# Fitting a nanobody to a DUF4170 domain

How does a protein cover a greasy surface that has charges along its rim? That was the problem posed by this site on a DUF4170 domain-containing protein from Sphingomonas. Its strands offered leucine, valine and phenylalanine, while its loops mixed more hydrocarbon with acids, a lysine and backbone groups open to hydrogen bonding.

The target sequence: MSKMHLVFGGRVSDPQTLDFVDLKEVDLVGLFPDYESAEKAWRAAAQRTVDDAEMKYVVVPLHRLLEPELK

The starting nanobody: QVQLQESGGGLVQAGGSLRLSCTASGRTDNVILVGWFRQAPGKDREFVAAIIIRTGIADNAGSVKGRFTISRDNAKNTVYLQMNSLKPEDTAVYYCAALDLVLGTYDGIEDYWGQGTQVTVSS

Here is the predicted structure of the unmutated complex.
Amino acid sequence: MSKMHLVFGGRVSDPQTLDFVDLKEVDLVGLFPDYESAEKAWRAAAQRTVDDAEMKYVVVPLHRLLEPELK
Amino acid sequence: QVQLQESGGGLVQAGGSLRLSCTASGRTDNVILVGWFRQAPGKDREFVAAIIIRTGIADNAGSVKGRFTISRDNAKNTVYLQMNSLKPEDTAVYYCAALDLVLGTYDGIEDYWGQGTQVTVSS
Repeated sequence: MSKMHLVFGGRVSDPQTLDFVDLKEVDLVGLFPDYESAEKAWRAAAQRTVDDAEMKYVVVPLHRLLEPELK
Repeated sequence: QVQLQESGGGLVQAGGSLRLSCTASGRTDNVILVGWFRQAPGKDREFVAAIIIRTGIADNAGSVKGRFTISRDNAKNTVYLQMNSLKPEDTAVYYCAALDLVLGTYDGIEDYWGQGTQVTVSS
């Protein structure tokens, strides 16, 4: 069963809340077929921006959207 | 707020084709991804295909690779799922979903879902 992941990131004003400064400048890194490949891409993006503490990247598993909201 | 409307479902014989459409309305400027998901009777909803709206980067679940193609028409705020070589196993309700970036939120994202469209593939 495919578990597609989205990797994206951008400049944030508050890294604890993913408060992106400009949504137009969000870096949409790509779609990846499993967590391992997504994590590798996320790591590469984080390394490319290691000198910029305001840049933050995240991995979003798309299969999470399939689950009922947890209450 | 984003509203999604699916269309194009129906009854088709095995080996046939259908094209699903998902049209977004409302505040769509920050929608980054639209995906297709499906749920067969008695089964969990599963991922089918997704496309990144700004870039056109797309991918499919392995079970439909080579048979289904996701595409976009940003001028119409519409995403398509072209389904070829349909099999009875593809019978399901098909949903589109959009992933929206939201400024100033705790998690930075929200998801929106359409109502679903029935696809039935007869043998």

Numbering runs sequentially along each chain, not by an antibody scheme. Every structure and binding effect here was computed, and none was measured at the bench.

At the start, the binder's CDR1 and CDR2 lay mainly against the target's strands, CDR3 reached toward the loop around target D19, and framework residues met target M4, L65 and L66. Each mutant was made from the best design so far, which we'll call the parent. Replacements always refer to the binder.

## 1. Y106E

We began in CDR3, where Y106 rested against T17 in a target loop. Changing it to glutamate was predicted to increase affinity, and the mutant became the parent. E106 only grazed target L18, so new contacts did not explain the gain. Perhaps this edge of the site suited a well-hydrated side chain better than a ring.

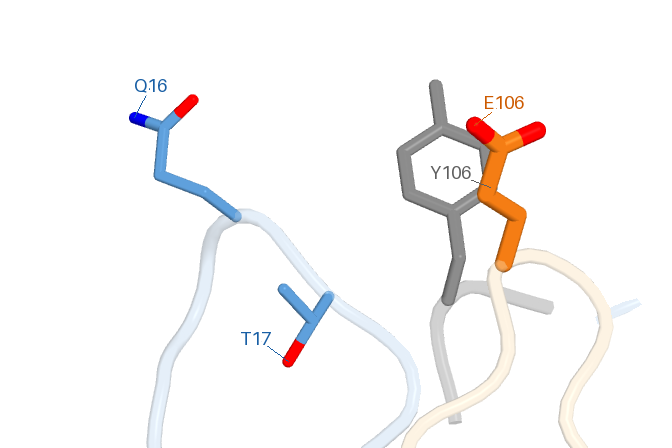
Y106E near target Q16 and T17, with the old side chain gray, the new one orange and target residues blue. These views use one predicted model apiece and draw its polar contacts as dashes; the text goes by what most predictions agree on, which may be fewer bonds.

## 2. A50R and R54Q

Both replacements fell in CDR2. A50 lightly touched target L31 and L62, while R54 hydrogen-bonded to the backbone of target L23 and K24 and lay against L28. The pair was predicted to weaken binding greatly, and we kept the parent. The mutant could not be placed reliably. Putting a charge among leucines or shortening a hydrogen-bond donor could each have been responsible.

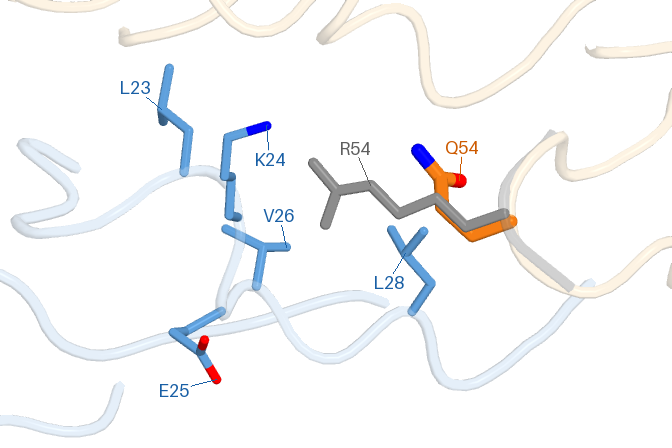
R54Q, laid onto the parent's pose, with target L23, K24, E25, V26 and L28.

## 3. D107F

D107, in CDR3, just brushed target L18. Relative to the parent, phenylalanine made a poorer predicted binder and was dropped. F107 made the same faint contact, so the replacement probably traded a water-friendly acid for a ring with little to bury itself against.

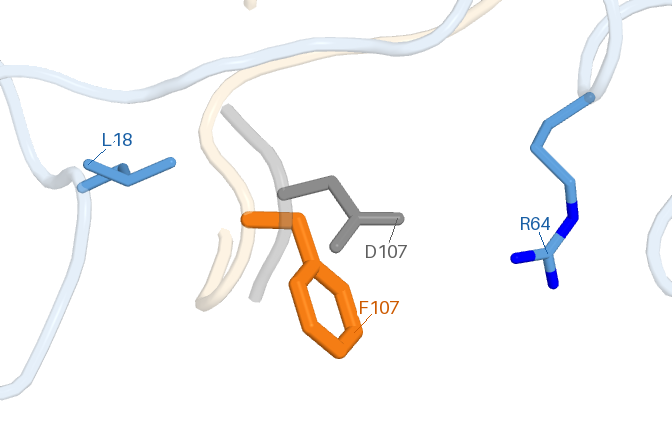
D107F with target L18 and R64.

## 4. I109N

Further along CDR3, I109 sat against F8 and V60 on the target's strands. For predicted binding, asparagine was harmful, and the parent stayed. No trustworthy pose emerged. One possibility is that a short amide, held close to this nonpolar surface, found nothing to replace its hydrogen bonds to water.

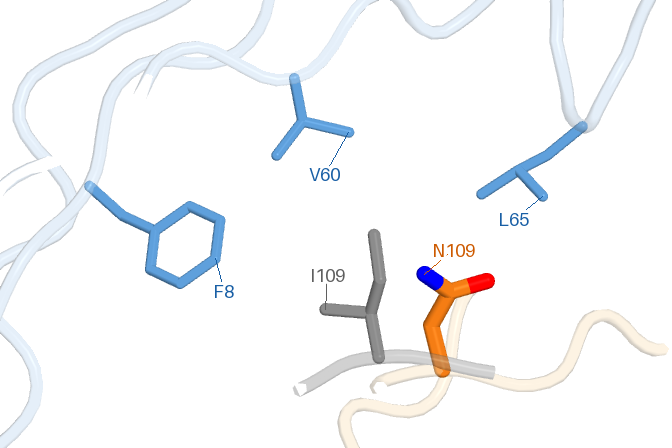
I109N with target F8, V60 and L65.

## 5. L99F

L99, at the base of CDR3, leaned on target L65. With phenylalanine there, the model expected binding to fall, so we kept leucine. F99 reached both L62 and L65 of the target, but binder L33 and I52 lost touch with target L6. The larger ring may have propped its neighbours away from the strand.

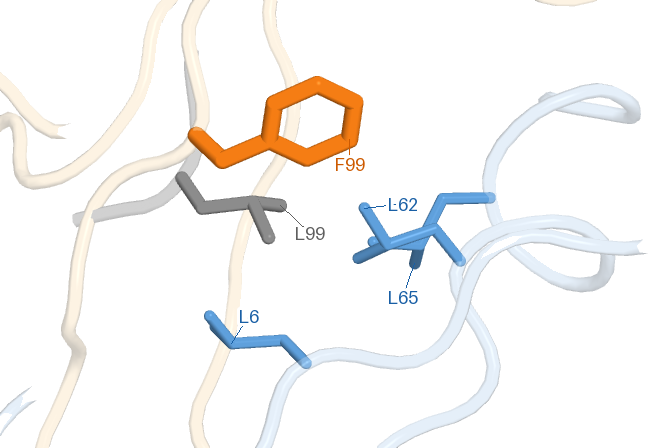
L99F with target L6, L62 and L65.

## 6. D107W

Next, tryptophan replaced D107, the acid that skimmed target L18. The predicted effect on affinity was detrimental, and the parent stood. W107 did find target V60, P61 and L65, and binder L103 met target D19, but binder L33 came away from target L62. As with phenylalanine, an aromatic ring apparently did not repay the loss of the acid, even with more contact.

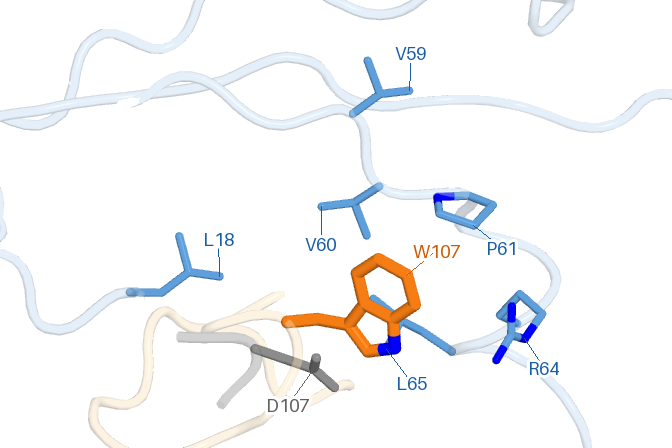
D107W with target L18, V59, V60, P61, R64 and L65.

## 7. I52V

In CDR2, I52 nestled among target L6, L28, G30 and L31. Trimming it to valine decreased the computed affinity, and isoleucine stayed. The mutant's pose was uncertain. Because glycine has no side chain, target G30 probably left a hollow that isoleucine's extra carbon helped to fill.

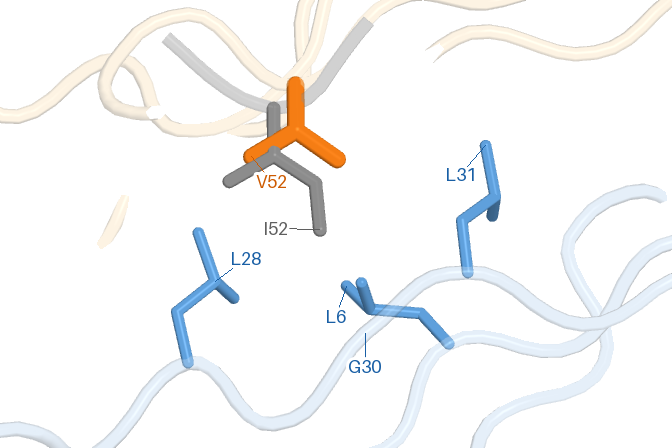
I52V with target L6, L28, G30 and L31.

## 8. R54K and T105S

R54 donated hydrogen bonds to the backbone of target L23 and K24 and touched L28, while T105 in CDR3 grazed target L18. Together, the replacements were predicted to weaken binding and were discarded. There was no dependable pose to inspect. Lysine keeps arginine's charge but lacks its broad, flat array of donors, a plausible cause that this pair could not isolate.

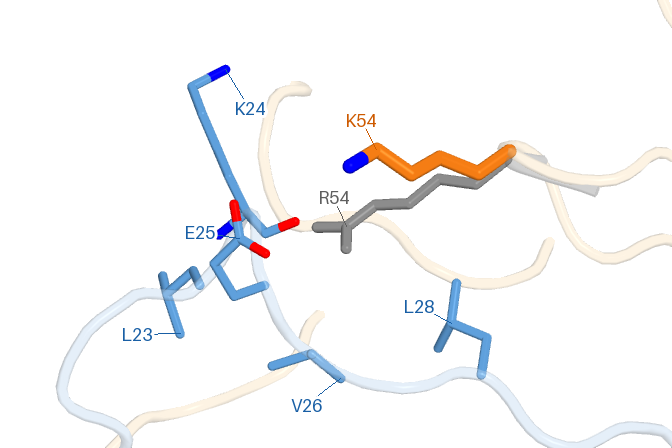
R54K, laid onto the parent's pose, with target L23, K24, E25, V26 and L28.

## 9. A50Y

Here tyrosine replaced A50, the CDR2 residue just within reach of target L31 and L62. The mutant was a poorer predicted binder than the parent and was set aside. Y50 pressed against target L31, and binder R45, L99 and D107 picked up contacts. However, binder L33 lost target L6 and L62, and binder I52 lost L6 too. Bulk here seemed to disturb the central fit, as arginine might also have done.

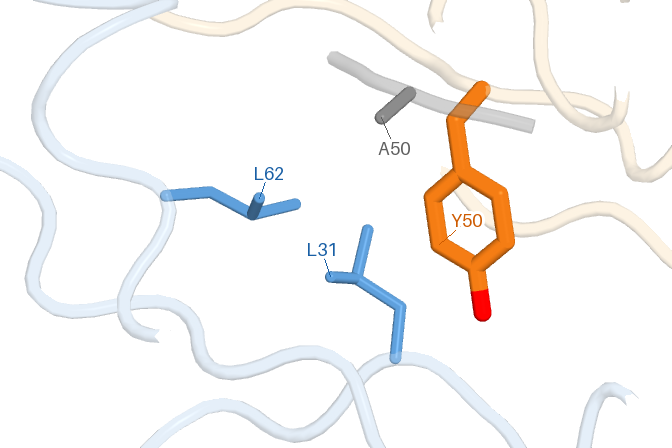
A50Y with target L31 and L62.

## 10. D59P

D59, at the end of CDR2, lay against target M4. Proline was harmful to predicted binding and was not kept. P59 touched target M4 and L31, and binder L33 also reached L31, yet once again binder I52 lost target L6. The rigid ring may have shifted how CDR2 sat on the strands.

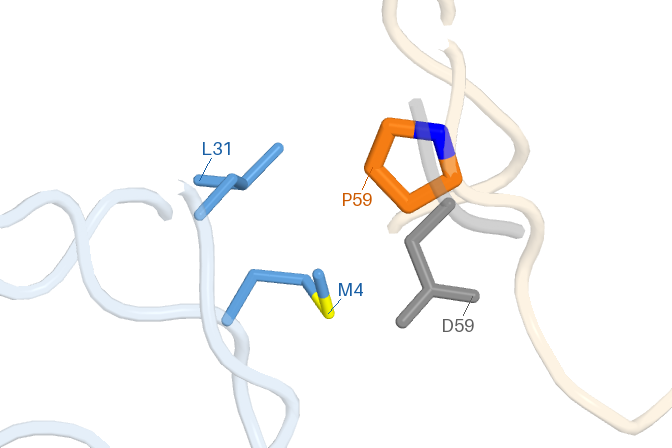
D59P with target M4 and L31.

## 11. L103R and D107E

In CDR3, L103 touched target F20 and L23, and D107 brushed target L18. For this pair, the model expected binding to rise, giving us a new parent. R103 stayed against target L23, and E107 remained marginal. Elsewhere, binder F37 gained target L62, E106 gained target T17, L99 moved from target L65 to L66, and I109 lost target V60. Arginine may have suited the acidic loop nearby, but neither replacement could take the credit alone.

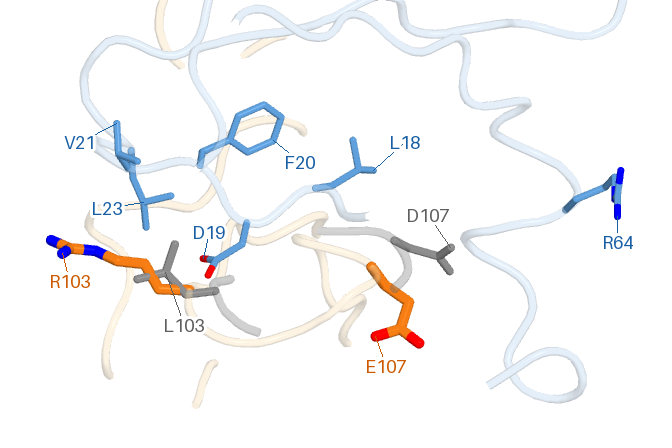
L103R and D107E with target L18, D19, F20, V21, L23 and R64.

## 12. L101W and G108W

This mutant put two tryptophans into CDR3, where L101 sat among target F20, L23 and V26, and G108 skimmed target L18. The predicted effect was severely detrimental, and the parent remained. The model could not settle on a pose. Either ring might have crowded the interface, and losing glycine might also have strained the loop.

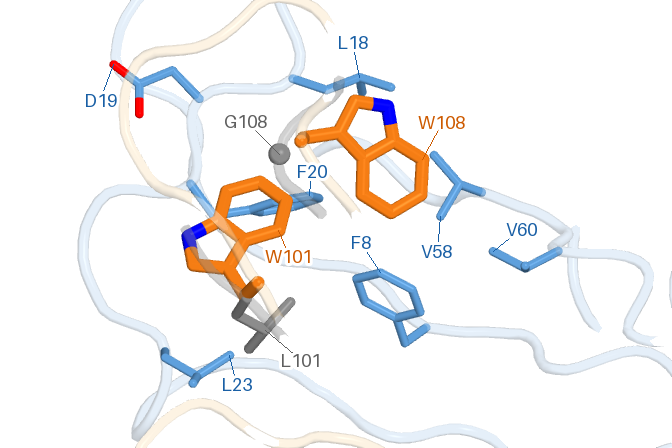
L101W and G108W with target F8, L18, D19, F20, L23, V58 and V60.

## 13. I109R

In the parent, I109 now touched only target F8. Changing it to arginine increased the predicted affinity, and this mutant became the parent. R109 lay against target P68, while binder I32 took up target F8, and binder D29 and N30 formed hydrogen bonds with target K24. Binder L99 and W113 lost contacts near the target's C-terminus. Unlike asparagine, arginine may have been long enough to offer hydrocarbon while keeping its polar tip in water.

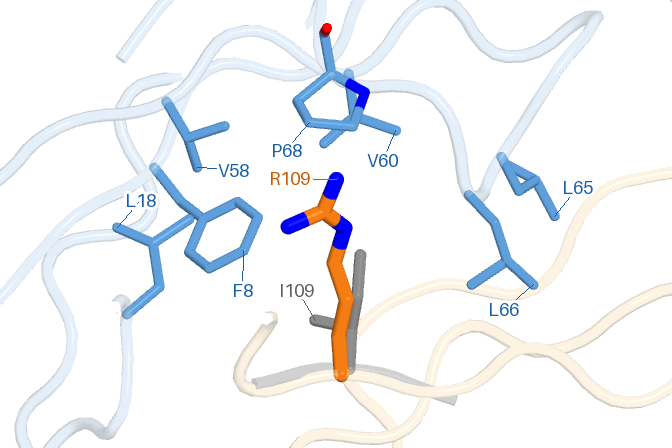
I109R with target F8, L18, V58, V60, L65, L66 and P68.

## 14. I32V and G104E

I32 in CDR1 spanned target F8 and L28, and G104 in CDR3 hydrogen-bonded through its backbone to target D19. The pair was predicted to weaken binding sharply and was dropped. V32 held target L28 but lost F8. The CDR1 hydrogen bonds to target K24 vanished, although binder R54 gained backbone bonds. E104 kept its bond but brought an acid near target D19. Lost packing, charge repulsion or both could have mattered.

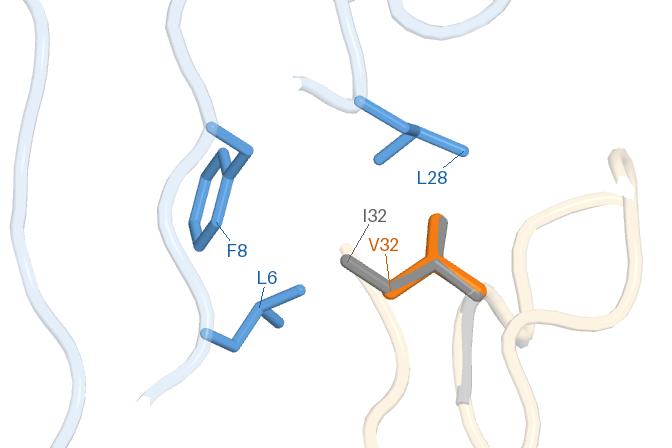
I32V with target L6, F8 and L28.

## 15. T105S

T105, in CDR3, made only glancing contact with target T17, L18 and D19. Serine gave a predicted binder about equivalent to the parent, which we retained. S105 still brushed target L18 and D19, so the methyl group seemed dispensable. That pointed to R54K as the likelier cause of the loss in mutant 8, though the parent then was different.

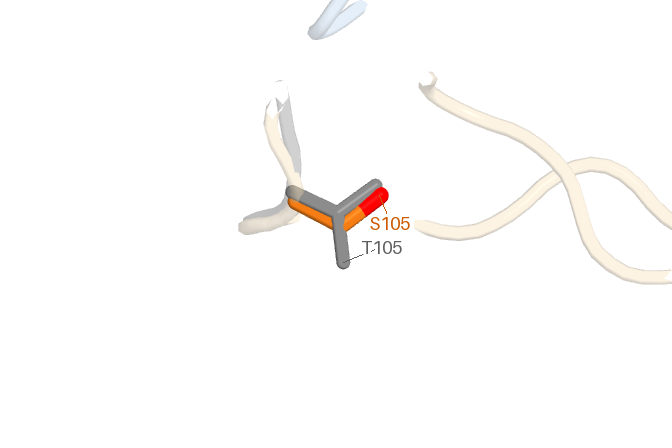
T105S, with no target residue close enough to be drawn.

## 16. L33Y

L33, in CDR1, lay against target L6 and L62. For predicted binding, tyrosine was very harmful, and leucine stayed. Y33 touched the same leucines. Binder N30 lost its bond to target K24 and D111 lost target L66, while binder R54 gained backbone bonds. These shifts did not clearly explain so large a drop, but a bigger ring with a hydroxyl may have fitted this nonpolar spot poorly.

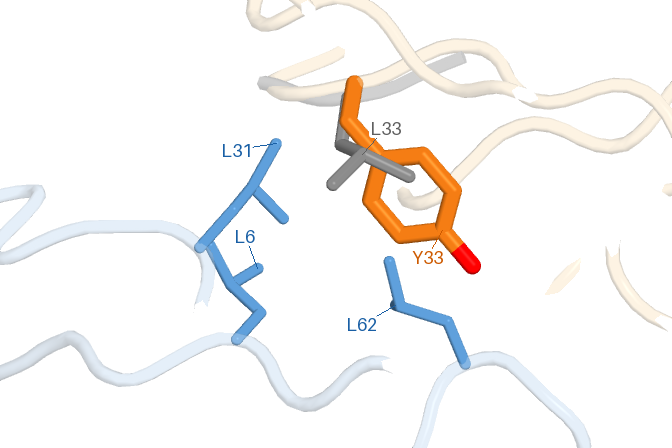
L33Y with target L6, L31 and L62.

## 17. R103M

In the current parent, R103 formed a salt bridge with target D19, hydrogen-bonded to the backbone of target F20 and V21, and lay along F20, V21 and L23. With methionine, the model expected binding to fall, so arginine was kept. M103 still touched target V21 and L23 but made none of the polar bonds, and binder N30 lost its bond to target K24. This single replacement suggested that arginine's charged head mattered.

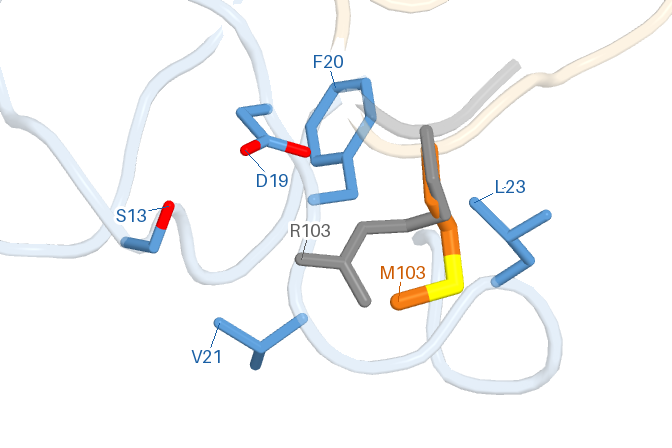
R103M with target S13, D19, F20, V21 and L23.

## 18. V102W

V102, in CDR3, was scarcely in contact with target D19 and L23. The predicted effect of tryptophan was strongly detrimental, and the parent stood. W102 only grazed target L23. Binder D29 and N30 lost their bonds to target K24, while R54 again gained backbone bonds. Direct contacts explained little, so the ring may have acted by reshaping the binder's loops.

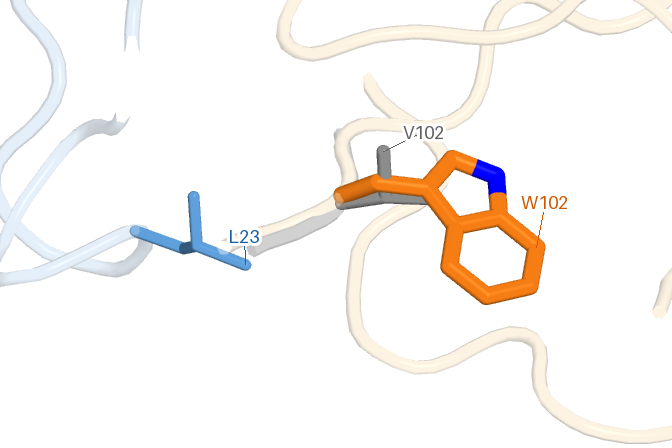
V102W with target L23.

## 19. I57T and D59G

In CDR2, I57 rested on target L31 and D59 on target M4. Together, these replacements increased the predicted affinity and were carried forward. T57 now only brushed target L31, and G59 hardly reached target M4 and L31. Less contact did not explain the gain. Smaller residues may have let CDR2 settle, or removing an acid from beside nonpolar residues may have helped, but the two replacements were not tested separately.

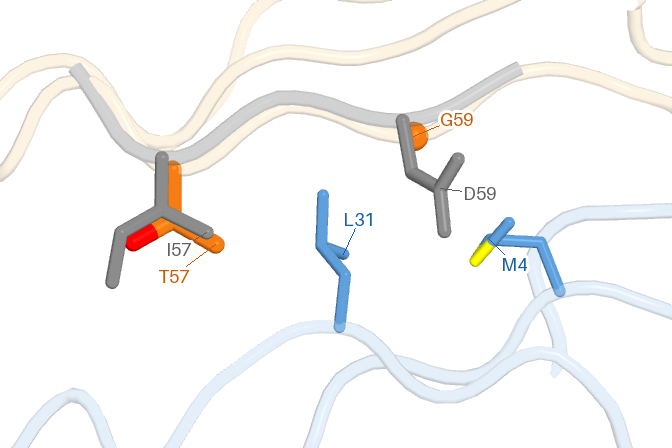
D59G and I57T with target M4 and L31.

## What the target wants

That last mutant was the best design overall. It carried I57T, D59G, L103R, Y106E, D107E and I109R, had a confidently modelled interface, and was predicted to bind far better than the start.

The final sequence: QVQLQESGGGLVQAGGSLRLSCTASGRTDNVILVGWFRQAPGKDREFVAAIIIRTGTAGNAGSVKGRFTISRDNAKNTVYLQMNSLKPEDTAVYYCAALDLVRGTEEGREDYWGQGTQVTVSS

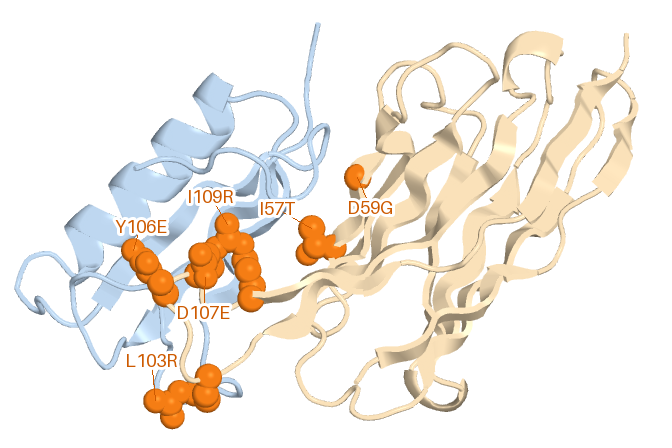
The final complex, with the target pale blue, the binder pale orange and side chains that differ from the start as orange spheres.

The predictions favored a closely fitted aliphatic centre. Binder I32, L33, I52 and L101 covered the target's strands around L6, F8, V26 and L28, with L33 also reaching L62. Binder F37, F47, L99 and W113 extended the cover to target M4, L62, L65 and L66.

At the rim, they favored arginines that could bond to the target's backbone: binder R54 for target L23 and K24, and binder R103 for target F20 and V21, with a salt bridge to D19. The backbones of binder G104 and E106 also bonded to that loop. Glutamate suited binder position 106 and arginine suited 109, while glutamate at 107 and small residues at 57 and 59 were supported only in pairs.

The predictions argued against shortening binder I52, giving up either rim arginine, or placing proline at 59 or asparagine at 109. Above all, they disfavored new aromatic bulk, at binder positions 33, 50, 99, 102 and 107, and at 101 and 108 together. On this target, extra contact was repeatedly a poor trade when it disturbed the fit at the centre.